# Reading a nanobody interface, one variant at a time

The target is a DUF3572 family protein from Rhizobiaceae, a small chain that may be one domain of a longer protein. The binder is a nanobody, whose loops CDR1, CDR2 and CDR3 can contact a target.

The site is a stretch of target helix, from about Gln47 to Gly56, together with the loop that follows it. It mixes greasy residues (Ile50, Ile55, Phe62) with polar or acidic ones (Gln47, Asp51, Thr54).

In the starting design, CDR2 lies along the helix. Binder Met52 packs against Asp51, Thr54 and Ile55, Tyr54 against Gln47 and Ile50, and Tyr59 against Ile55, while Ser55 hydrogen-bonds to Asp51. From CDR3, Lys101 forms a salt bridge with Glu46 and packs on Ile50 and Phe62. Tyr102 also meets Phe62, Thr104 meets Thr54, and Arg107 meets Ile55.

Every structure and every binding outcome here is computed, not measured. Residues are numbered sequentially along each chain.

Target sequence: MNDNDRIGAEISRVMNDARNDNAPVQVNDLVAALALRFQLDALIIEQMIIDEATIGGIALEFGNRHN

Starting binder, the first incumbent: QVQLVESGGGLVQAGDSLRLSCAASGRTDSTAAMAWFRQAPGKEREFVAAIMQYSGNTYYADSVRGRFTISKDNAKNTVNLRMNSLKSEDTAIYYCAAIDKYTTSGRFEPAGVSYWGQGTQVTVSS

Structure prediction before any mutation:
Amino acid sequence: MNDNDRIGAEISRVMNDARNDNAPVQVNDLVAALALRFQLDALIIEQMIIDEATIGGIALEFGNRHN
Amino acid sequence: QVQLVESGGGLVQAGDSLRLSCAASGRTDSTAAMAWFRQAPGKEREFVAAIMQYSGNTYYADSVRGRFTISKDNAKNTVNLRMNSLKSEDTAIYYCAAIDKYTTSGRFEPAGVSYWGQGTQVTVSS
Repeated sequence: MNDNDRIGAEISRVMNDARNDNAPVQVNDLVAALALRFQLDALIIEQMIIDEATIGGIALEFGNRHN
Repeated sequence: QVQLVESGGGLVQAGDSLRLSCAASGRTDSTAAMAWFRQAPGKEREFVAAIMQYSGNTYYADSVRGRFTISKDNAKNTVNLRMNSLKSEDTAIYYCAAIDKYTTSGRFEPAGVSYWGQGTQVTVSS
């Protein structure tokens, strides 16, 4: 199981938890944790998170970003 | 702002094929997915197909799986829907939709769409 599969599995787990808790995913926190753990580009991880959340209909929180 | 313009609708016979196109313009940097929805007379707007911005993965409603294909052309900034084996049940106004990463709500629900096109009519006669 390569790192991309492991990251995908972790994101899916977080999305399932968010769905069950009816709470948004805190994107910046999750990106920081996964980027550190897997030593992968934060932008790539953010894109993976957005993709999974959009598929699952999970709300995302980006902190104080305006975009 | 994102502007969406559909084209390619028309009147066809059952069993025919048709290709819809959607030209996207404006600020698309926050777009997470592009999608097609449709609305038949007397019914609510329903999801047809989606293509994810970053992965390119595609998703389809059960009623069109295997018959419809969504694709994108990044050079032309267009999203296409190829519709094969059309049925009278496919008769509807087809809408191009952009789903913004900030407004995601429900799995491919109309409420989660950030921008809608004007729609293009597809009529399938039996």

## 1. Ser55→Gly with Tyr102→Thr

Q: Binder Ser55 hydrogen-bonds to target Asp51, and binder Tyr102 packs on target Phe62. Should I prioritize Ser55→Gly plus Tyr102→Thr when choosing which binders to make?

A: No, deprioritize it; predicted binding falls, and the incumbent stays. The model gives no reliable placement for either new residue. A likely reason is that glycine has no side chain to reach Asp51, and threonine has no aromatic ring to offer Phe62.

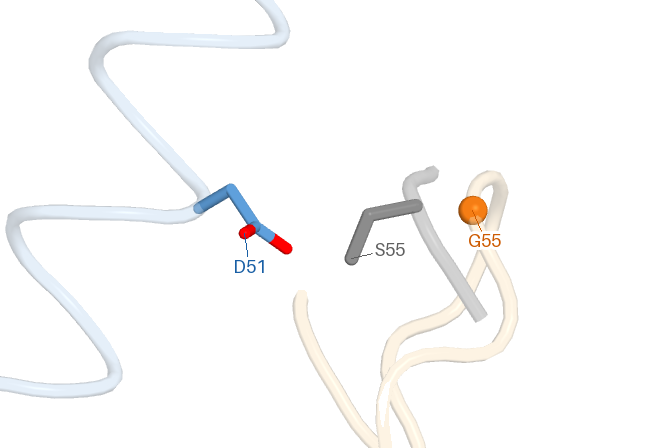
Ser55→Gly near target Asp51, with the variant laid onto the earlier design's pose; the old side chain is gray, the new residue orange and the target blue. Throughout, dashed lines are the polar contacts of just the one model drawn; some don't hold up in repeat predictions, and the text doesn't count them.

## 2. Tyr54→Lys with Ser55→Asp

Q: Tyr54 packs on target Gln47 and Ile50, and its neighbor Ser55 hydrogen-bonds to Asp51. If Tyr54→Lys and Ser55→Asp were made, would binding to the target suffer?

A: Yes, binding is predicted to suffer, so the incumbent is unchanged. No dependable contacts can be read for the new pair. Asp55 probably puts a negative charge close to the negative charge of Asp51, where a neutral hydroxyl sat before.

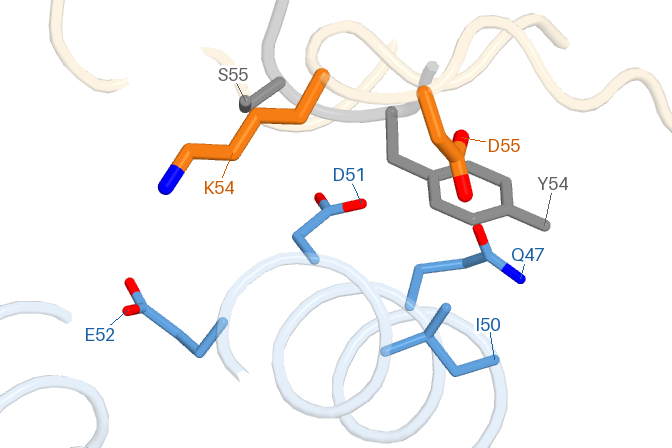
Tyr54→Lys and Ser55→Asp, drawn with target Gln47, Ile50, Asp51 and Glu52.

## 3. Tyr54→Leu with Tyr102→Arg

Q: Both tyrosines pack on the target, Tyr54 on Gln47 and Ile50, Tyr102 on Phe62. Does Tyr54→Leu plus Tyr102→Arg leave the binding affinity of the binder intact?

A: No, the predicted affinity drops, and the incumbent carries on. The variant's pose is too uncertain to show what replaces the old contacts. Two aromatic rings go at once, which may cost packing, but the pair cannot say which loss matters more.

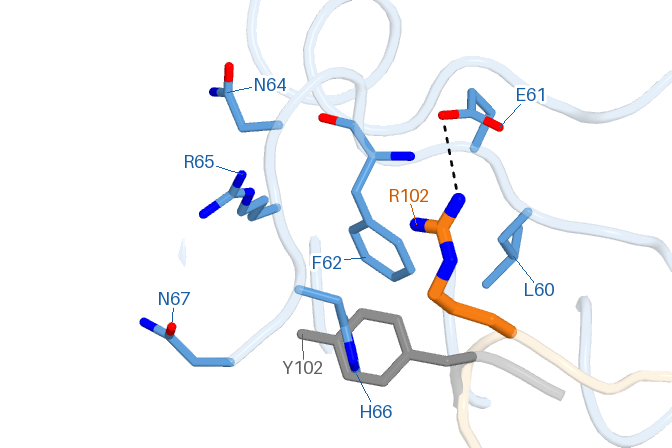
Tyr102→Arg, drawn with target Leu60, Glu61, Phe62, Asn64, Arg65, His66 and Asn67.

## 4. Ala33→Phe with Gly106→Asn

Q: Neither old residue does much at the interface: Ala33 in CDR1 only grazes target Thr54, and Gly106 in CDR3 only grazes Gly57. Does binding survive Ala33→Phe and Gly106→Asn intact?

A: No, it weakens in the prediction, and neither mutation is kept. The new side chains have no trustworthy position. Both are larger than what they replace, so crowding in a close-fitting spot is a plausible cause.

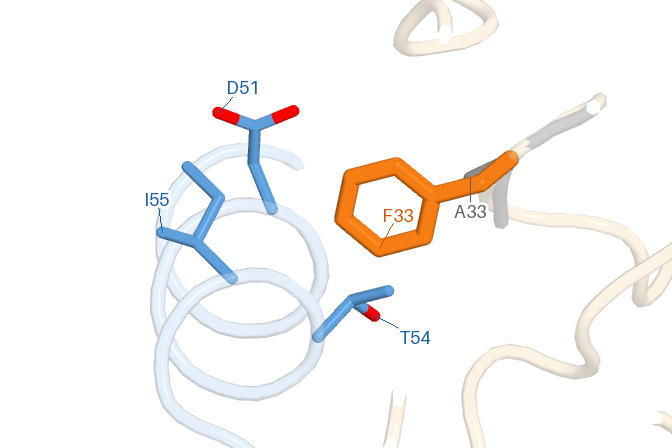
Ala33→Phe beside target Asp51, Thr54 and Ile55, with the variant laid onto the earlier design's pose.

## 5. Tyr54→Arg with Tyr102→Arg

Q: Here the same two tyrosines, which pack on Gln47 and Ile50 and on Phe62, both become arginine. What's the effect of Tyr54→Arg plus Tyr102→Arg on binding to the target?

A: Negative, by prediction; the incumbent holds its place. The model is unsure how this variant sits, so no new contacts can be named. At position 54, a charged chain is probably a poorer partner for greasy Ile50 than a tyrosine ring.

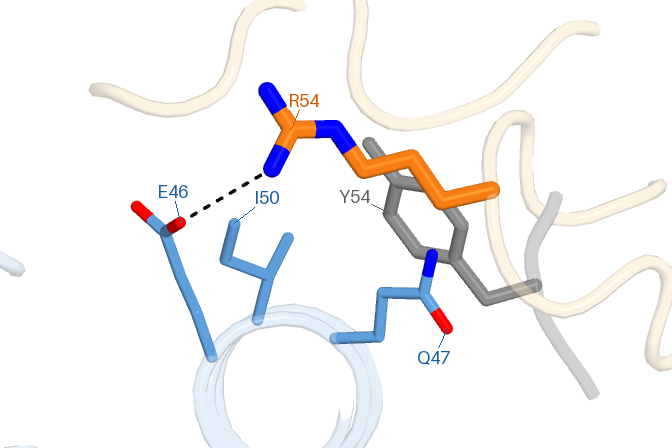
Tyr54→Arg, drawn with target Glu46, Gln47 and Ile50.

## 6. Tyr54→Phe with Tyr102→Arg

Q: This is the gentlest change yet at position 54: phenylalanine keeps the ring that packs on Gln47 and Ile50 and loses only the hydroxyl. Tyr102, on Phe62, again becomes arginine. I only have budget for variants that improve binding. Does this pair qualify?

A: It doesn't; predicted binding goes down, and the incumbent remains. Again the modelled pose is not secure enough to interpret. The known contacts don't explain the result, since Tyr54 is seen only packing, which phenylalanine could in principle do too.

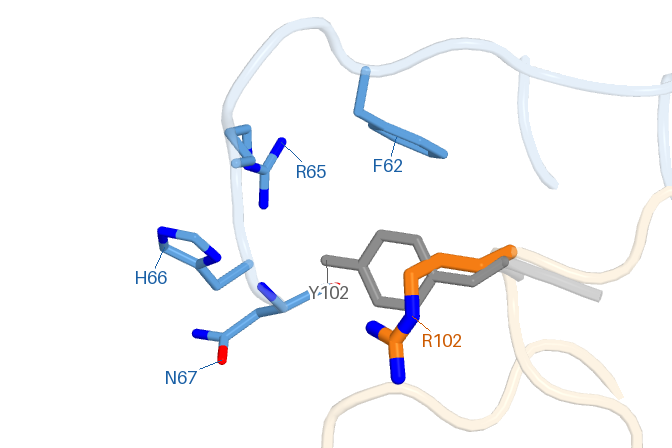
Tyr102→Arg, drawn with target Phe62, Arg65, His66 and Asn67, the variant laid onto the earlier design's pose.

## 7. Ser55→Lys with Tyr102→Val

Q: Ser55 holds its hydrogen bond to Asp51, and Tyr102 its packing on Phe62. Should I prioritize Ser55→Lys plus Tyr102→Val when choosing which binders to make?

A: No, deprioritize it; binding is expected to fall, and the incumbent stays. The new contacts can't be resolved. Lysine has the opposite charge to Asp51, yet that attraction does not rescue the variant. It is also much longer than serine, so size may be the trouble at position 55.

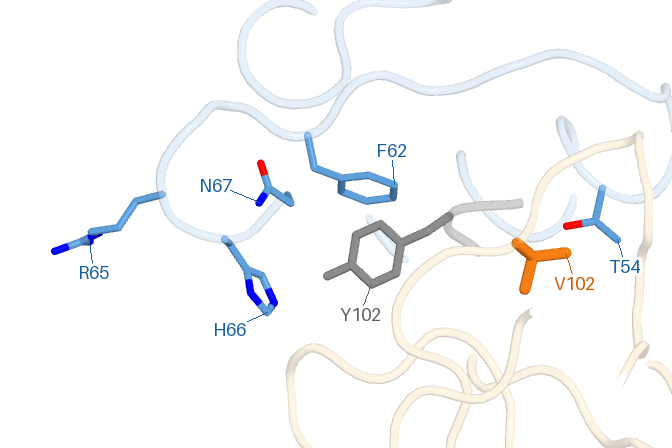
Tyr102→Val, drawn with target Thr54, Phe62, Arg65, His66 and Asn67.

## 8. Met52→Phe with Tyr102→Arg

Q: Met52 is a central CDR2 contact, packing on Asp51, Thr54 and Ile55, and Tyr102 sits on Phe62. If Met52→Phe and Tyr102→Arg were made, would binding to the target suffer?

A: Yes, the prediction is that binding would suffer, so both mutations are dropped. The variant has no well-defined pose. Phenylalanine is greasy like methionine but rigid, and may not fit the same space as the flexible chain.

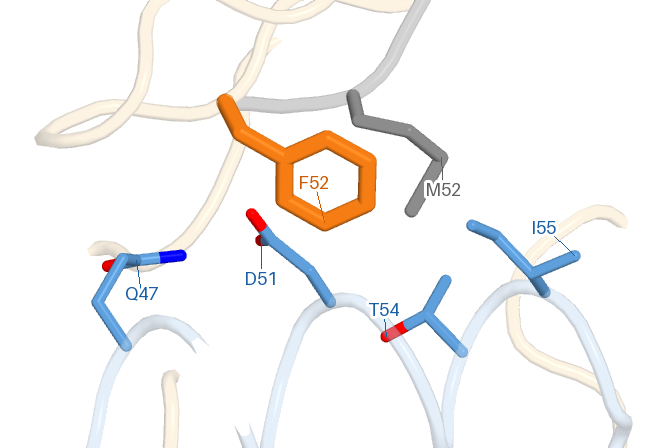
Met52→Phe, drawn with target Gln47, Asp51, Thr54 and Ile55.

## 9. Tyr102→Arg with Gly106→Gln

Q: Tyr102 packs on Phe62, and Gly106 only brushes Gly57. Does Tyr102→Arg plus Gly106→Gln leave the binding affinity of the binder intact?

A: No, affinity is predicted to increase, and this variant becomes the incumbent with both mutations. Arg102 still packs on Phe62, while Gln106 finds no lasting contact with the target. The long arginine chain can apparently stand in for the ring. Arg102 also appeared in four weaker variants, each with a change at Met52 or Tyr54, which hints that those partners did the harm.

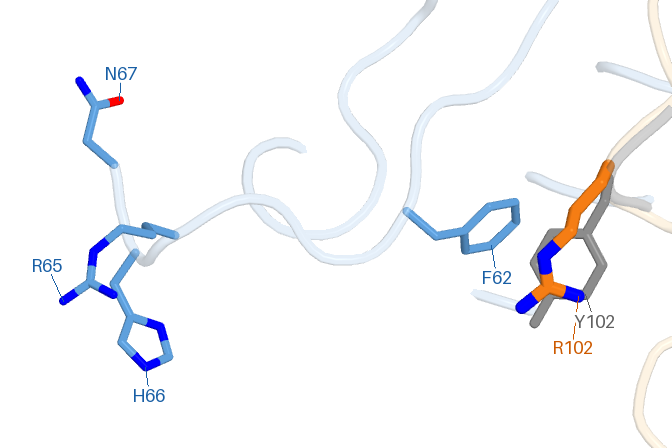
Tyr102→Arg, drawn with target Phe62, Arg65, His66 and Asn67.

## 10. Arg102→Asn with Arg107→Tyr

Q: In the new incumbent, Arg102 packs on Phe62. Arg107 hydrogen-bonds through its side chain to the backbone of Ile55 and packs on Gly56 and Gly57. Does binding survive Arg102→Asn and Arg107→Tyr intact?

A: No, it weakens greatly in the prediction, and the incumbent is retained. Neither replacement can be placed with confidence. Asparagine is shorter than arginine and probably covers less of Phe62, though the loss can't be divided between the two mutations.

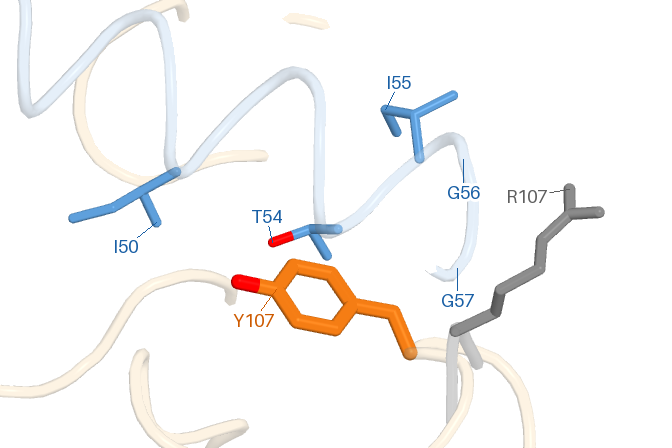
Arg107→Tyr, drawn with target Ile50, Thr54, Ile55, Gly56 and Gly57, the variant laid onto the earlier design's pose.

## 11. Ala32→Trp with Arg107→Ile

Q: Ala32 in CDR1 lightly touches Ile50 and Thr54, and Arg107 keeps its hydrogen bond to the Ile55 backbone and its packing on Gly56 and Gly57. What's the effect of Ala32→Trp plus Arg107→Ile on binding to the target?

A: Negative, and strongly so by prediction; the incumbent doesn't change. The pose is too doubtful to list new contacts. Tryptophan is far bulkier than alanine, and isoleucine's side chain cannot make a hydrogen bond, so either mutation could contribute.

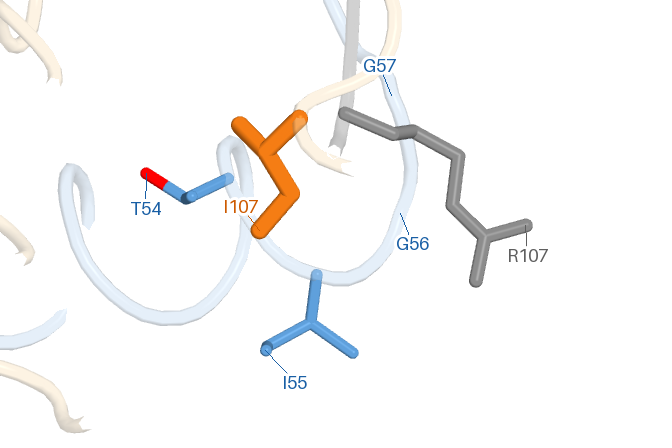
Arg107→Ile, drawn with target Thr54, Ile55, Gly56 and Gly57, the variant laid onto the earlier design's pose.

## 12. Gln106→Ser with Arg107→Met

Q: Gln106 has no stable target contact, while Arg107 bonds to the Ile55 backbone and packs on Gly56 and Gly57. I only have budget for variants that improve binding. Does Gln106→Ser plus Arg107→Met qualify?

A: It qualifies; predicted binding goes up, and both mutations enter the incumbent. The side chain of Ser106 now hydrogen-bonds to the Ile55 backbone. Met107 packs on Thr54 and Ile55 and pairs backbone to backbone with Thr54. The binder also shifts, losing Met52's contact with Ile55, Lys101's salt bridge with Glu46 and Thr104's contact with Ala53. Greasy methionine plausibly suits Ile55, while Ser106 takes over the polar role.

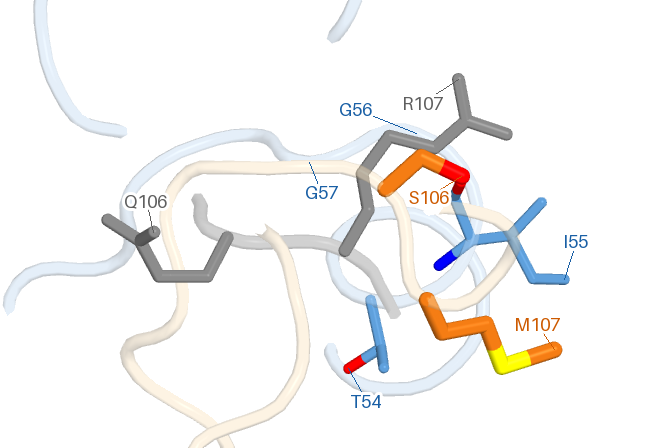
Arg107→Met and Gln106→Ser, drawn with target Thr54, Ile55, Gly56 and Gly57.

## 13. Tyr59→Val with Met107→Val

Q: Tyr59 packs on Ile55, and Met107 packs on Thr54 and Ile55 and pairs with the Thr54 backbone. Should I prioritize Tyr59→Val plus Met107→Val when choosing which binders to make?

A: No, deprioritize it; binding is predicted to fall sharply, and the incumbent stands. No firm pose emerges. Valine is smaller than either tyrosine or methionine, so Ile55 probably loses cover from two sides.

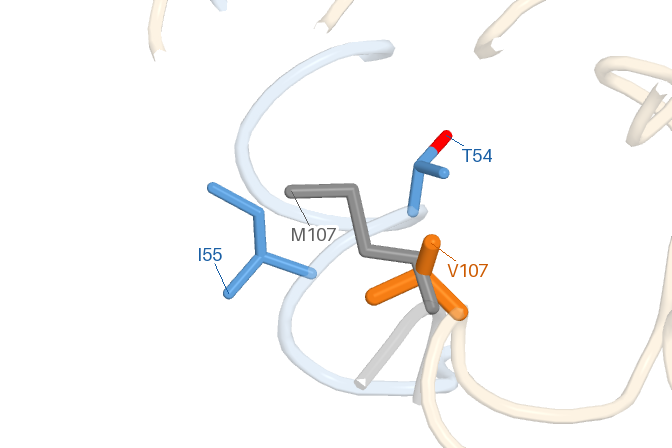
Met107→Val, drawn with target Thr54 and Ile55.

## 14. Tyr54→Ile with Met107→Leu

Q: Tyr54 packs on Gln47 and Ile50, and Met107 keeps its contacts with Thr54 and Ile55. If Tyr54→Ile and Met107→Leu were made, would binding to the target suffer?

A: Yes, the model expects it to suffer badly, and the incumbent is kept. This time the contacts are readable. Leu107 keeps everything Met107 had, including the backbone pairing, but Ile54 touches only Gln47 and loses Ile50. The smaller side chain at position 54 is thus the likelier weak point, though the mutations were not tested apart.

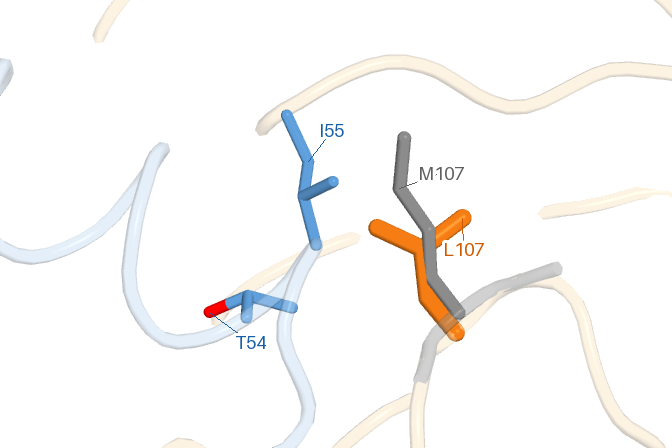
Met107→Leu, drawn with target Thr54 and Ile55.

## 15. Ser55→Gly with Lys101→Ser

Q: Ser55 hydrogen-bonds to Asp51. Lys101, no longer in its salt bridge, packs on Ile50 and Phe62. Does Ser55→Gly plus Lys101→Ser leave the binding affinity of the binder intact?

A: No, predicted affinity drops steeply, and neither mutation is adopted. The model can't settle the new arrangement. Glycine again removes the only side chain seen bonding to Asp51 from position 55, a likely cost; the share due to Ser101 is unknown.

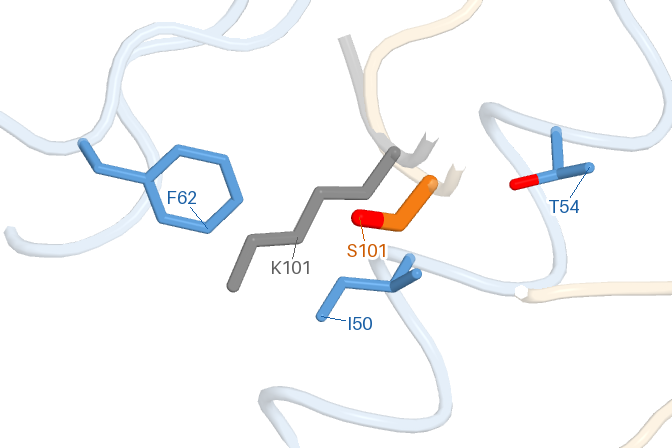
Lys101→Ser, drawn with target Ile50, Thr54 and Phe62.

## 16. Lys101→Ser with Phe108→Tyr

Q: Lys101→Ser returns, now with Ser55 untouched. Lys101 packs on Ile50 and Phe62, and Phe108 packs on Ile55. Does binding survive Lys101→Ser and Phe108→Tyr intact?

A: Yes, and it improves by a large margin in the prediction, so both mutations join the incumbent. Ser101 packs on Leu60 and pairs with it backbone to backbone, while Tyr108 only skims Ile55. Elsewhere, Met52 regains Ile55, Tyr54 adds a backbone hydrogen bond to Gln47, and Ser55 now packs on Gln47. Small serine may let CDR3 sit closer to the target than long lysine did, but Tyr108's share is not isolated.

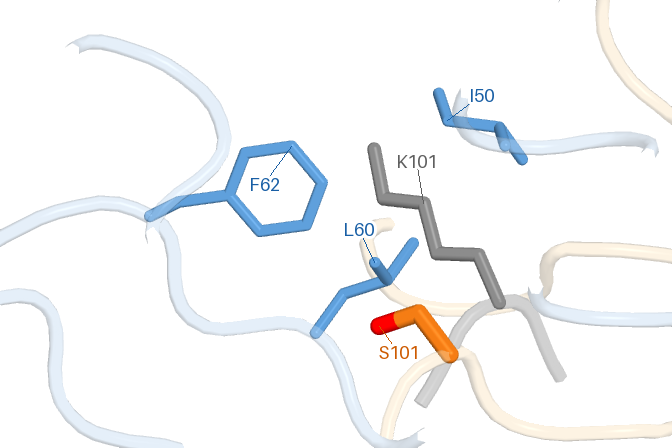
Lys101→Ser, drawn with target Ile50, Leu60 and Phe62.

## The best design

This last variant is the overall best, predicted to bind far better than the start. It differs from the start by Lys101→Ser, Tyr102→Arg, Gly106→Ser, Arg107→Met and Phe108→Tyr.

Final binder: QVQLVESGGGLVQAGDSLRLSCAASGRTDSTAAMAWFRQAPGKEREFVAAIMQYSGNTYYADSVRGRFTISKDNAKNTVNLRMNSLKSEDTAIYYCAAIDSRTTSSMYEPAGVSYWGQGTQVTVSS

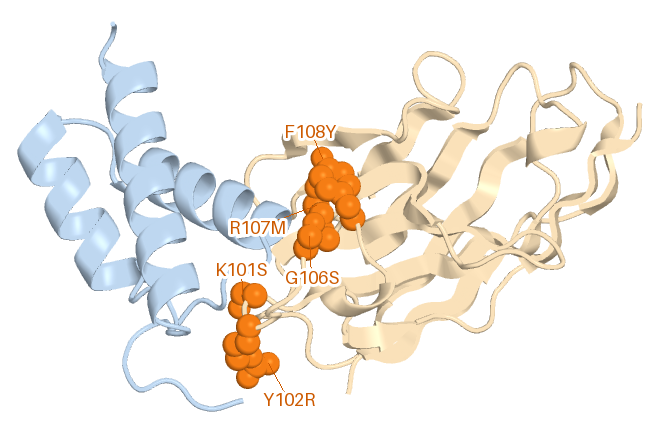
The whole final complex, with the target pale blue, the binder pale orange, and the side chains that differ from the start shown as orange spheres.

## What this target wants from a binder

The predictions favor a CDR2 left largely alone. Position 54 favors tyrosine: Lys, Leu, Arg, Phe and Ile all appear in weaker variants, though always with a second mutation. Position 55 favors serine, small and able to hydrogen-bond to Asp51; Gly, Asp and Lys all coincide with losses. Met52 and Tyr59 supply packing on Ile55, and their single replacements, Phe and Val, both came in weaker variants. Asn57, never varied, adds another hydrogen bond to Asp51.

CDR3 is where change pays. Position 107 favors methionine over the starting arginine, with Ser106 beside it bonding to the Ile55 backbone. Serine at 101 looks good while Ser55 is present. Backbone pairing with Thr54, Ala59 and Leu60, through Met107, Thr103 and Ser101, ties the loop down. Arg102 is tolerated, but it has no listed target contact in the final model, so its value is uncertain.

What to avoid, as far as paired mutations can show: a negative charge facing Asp51, loss of the tyrosine over Gln47 and Ile50, and bulky aromatics at CDR1 positions 32 and 33, where the helix is close.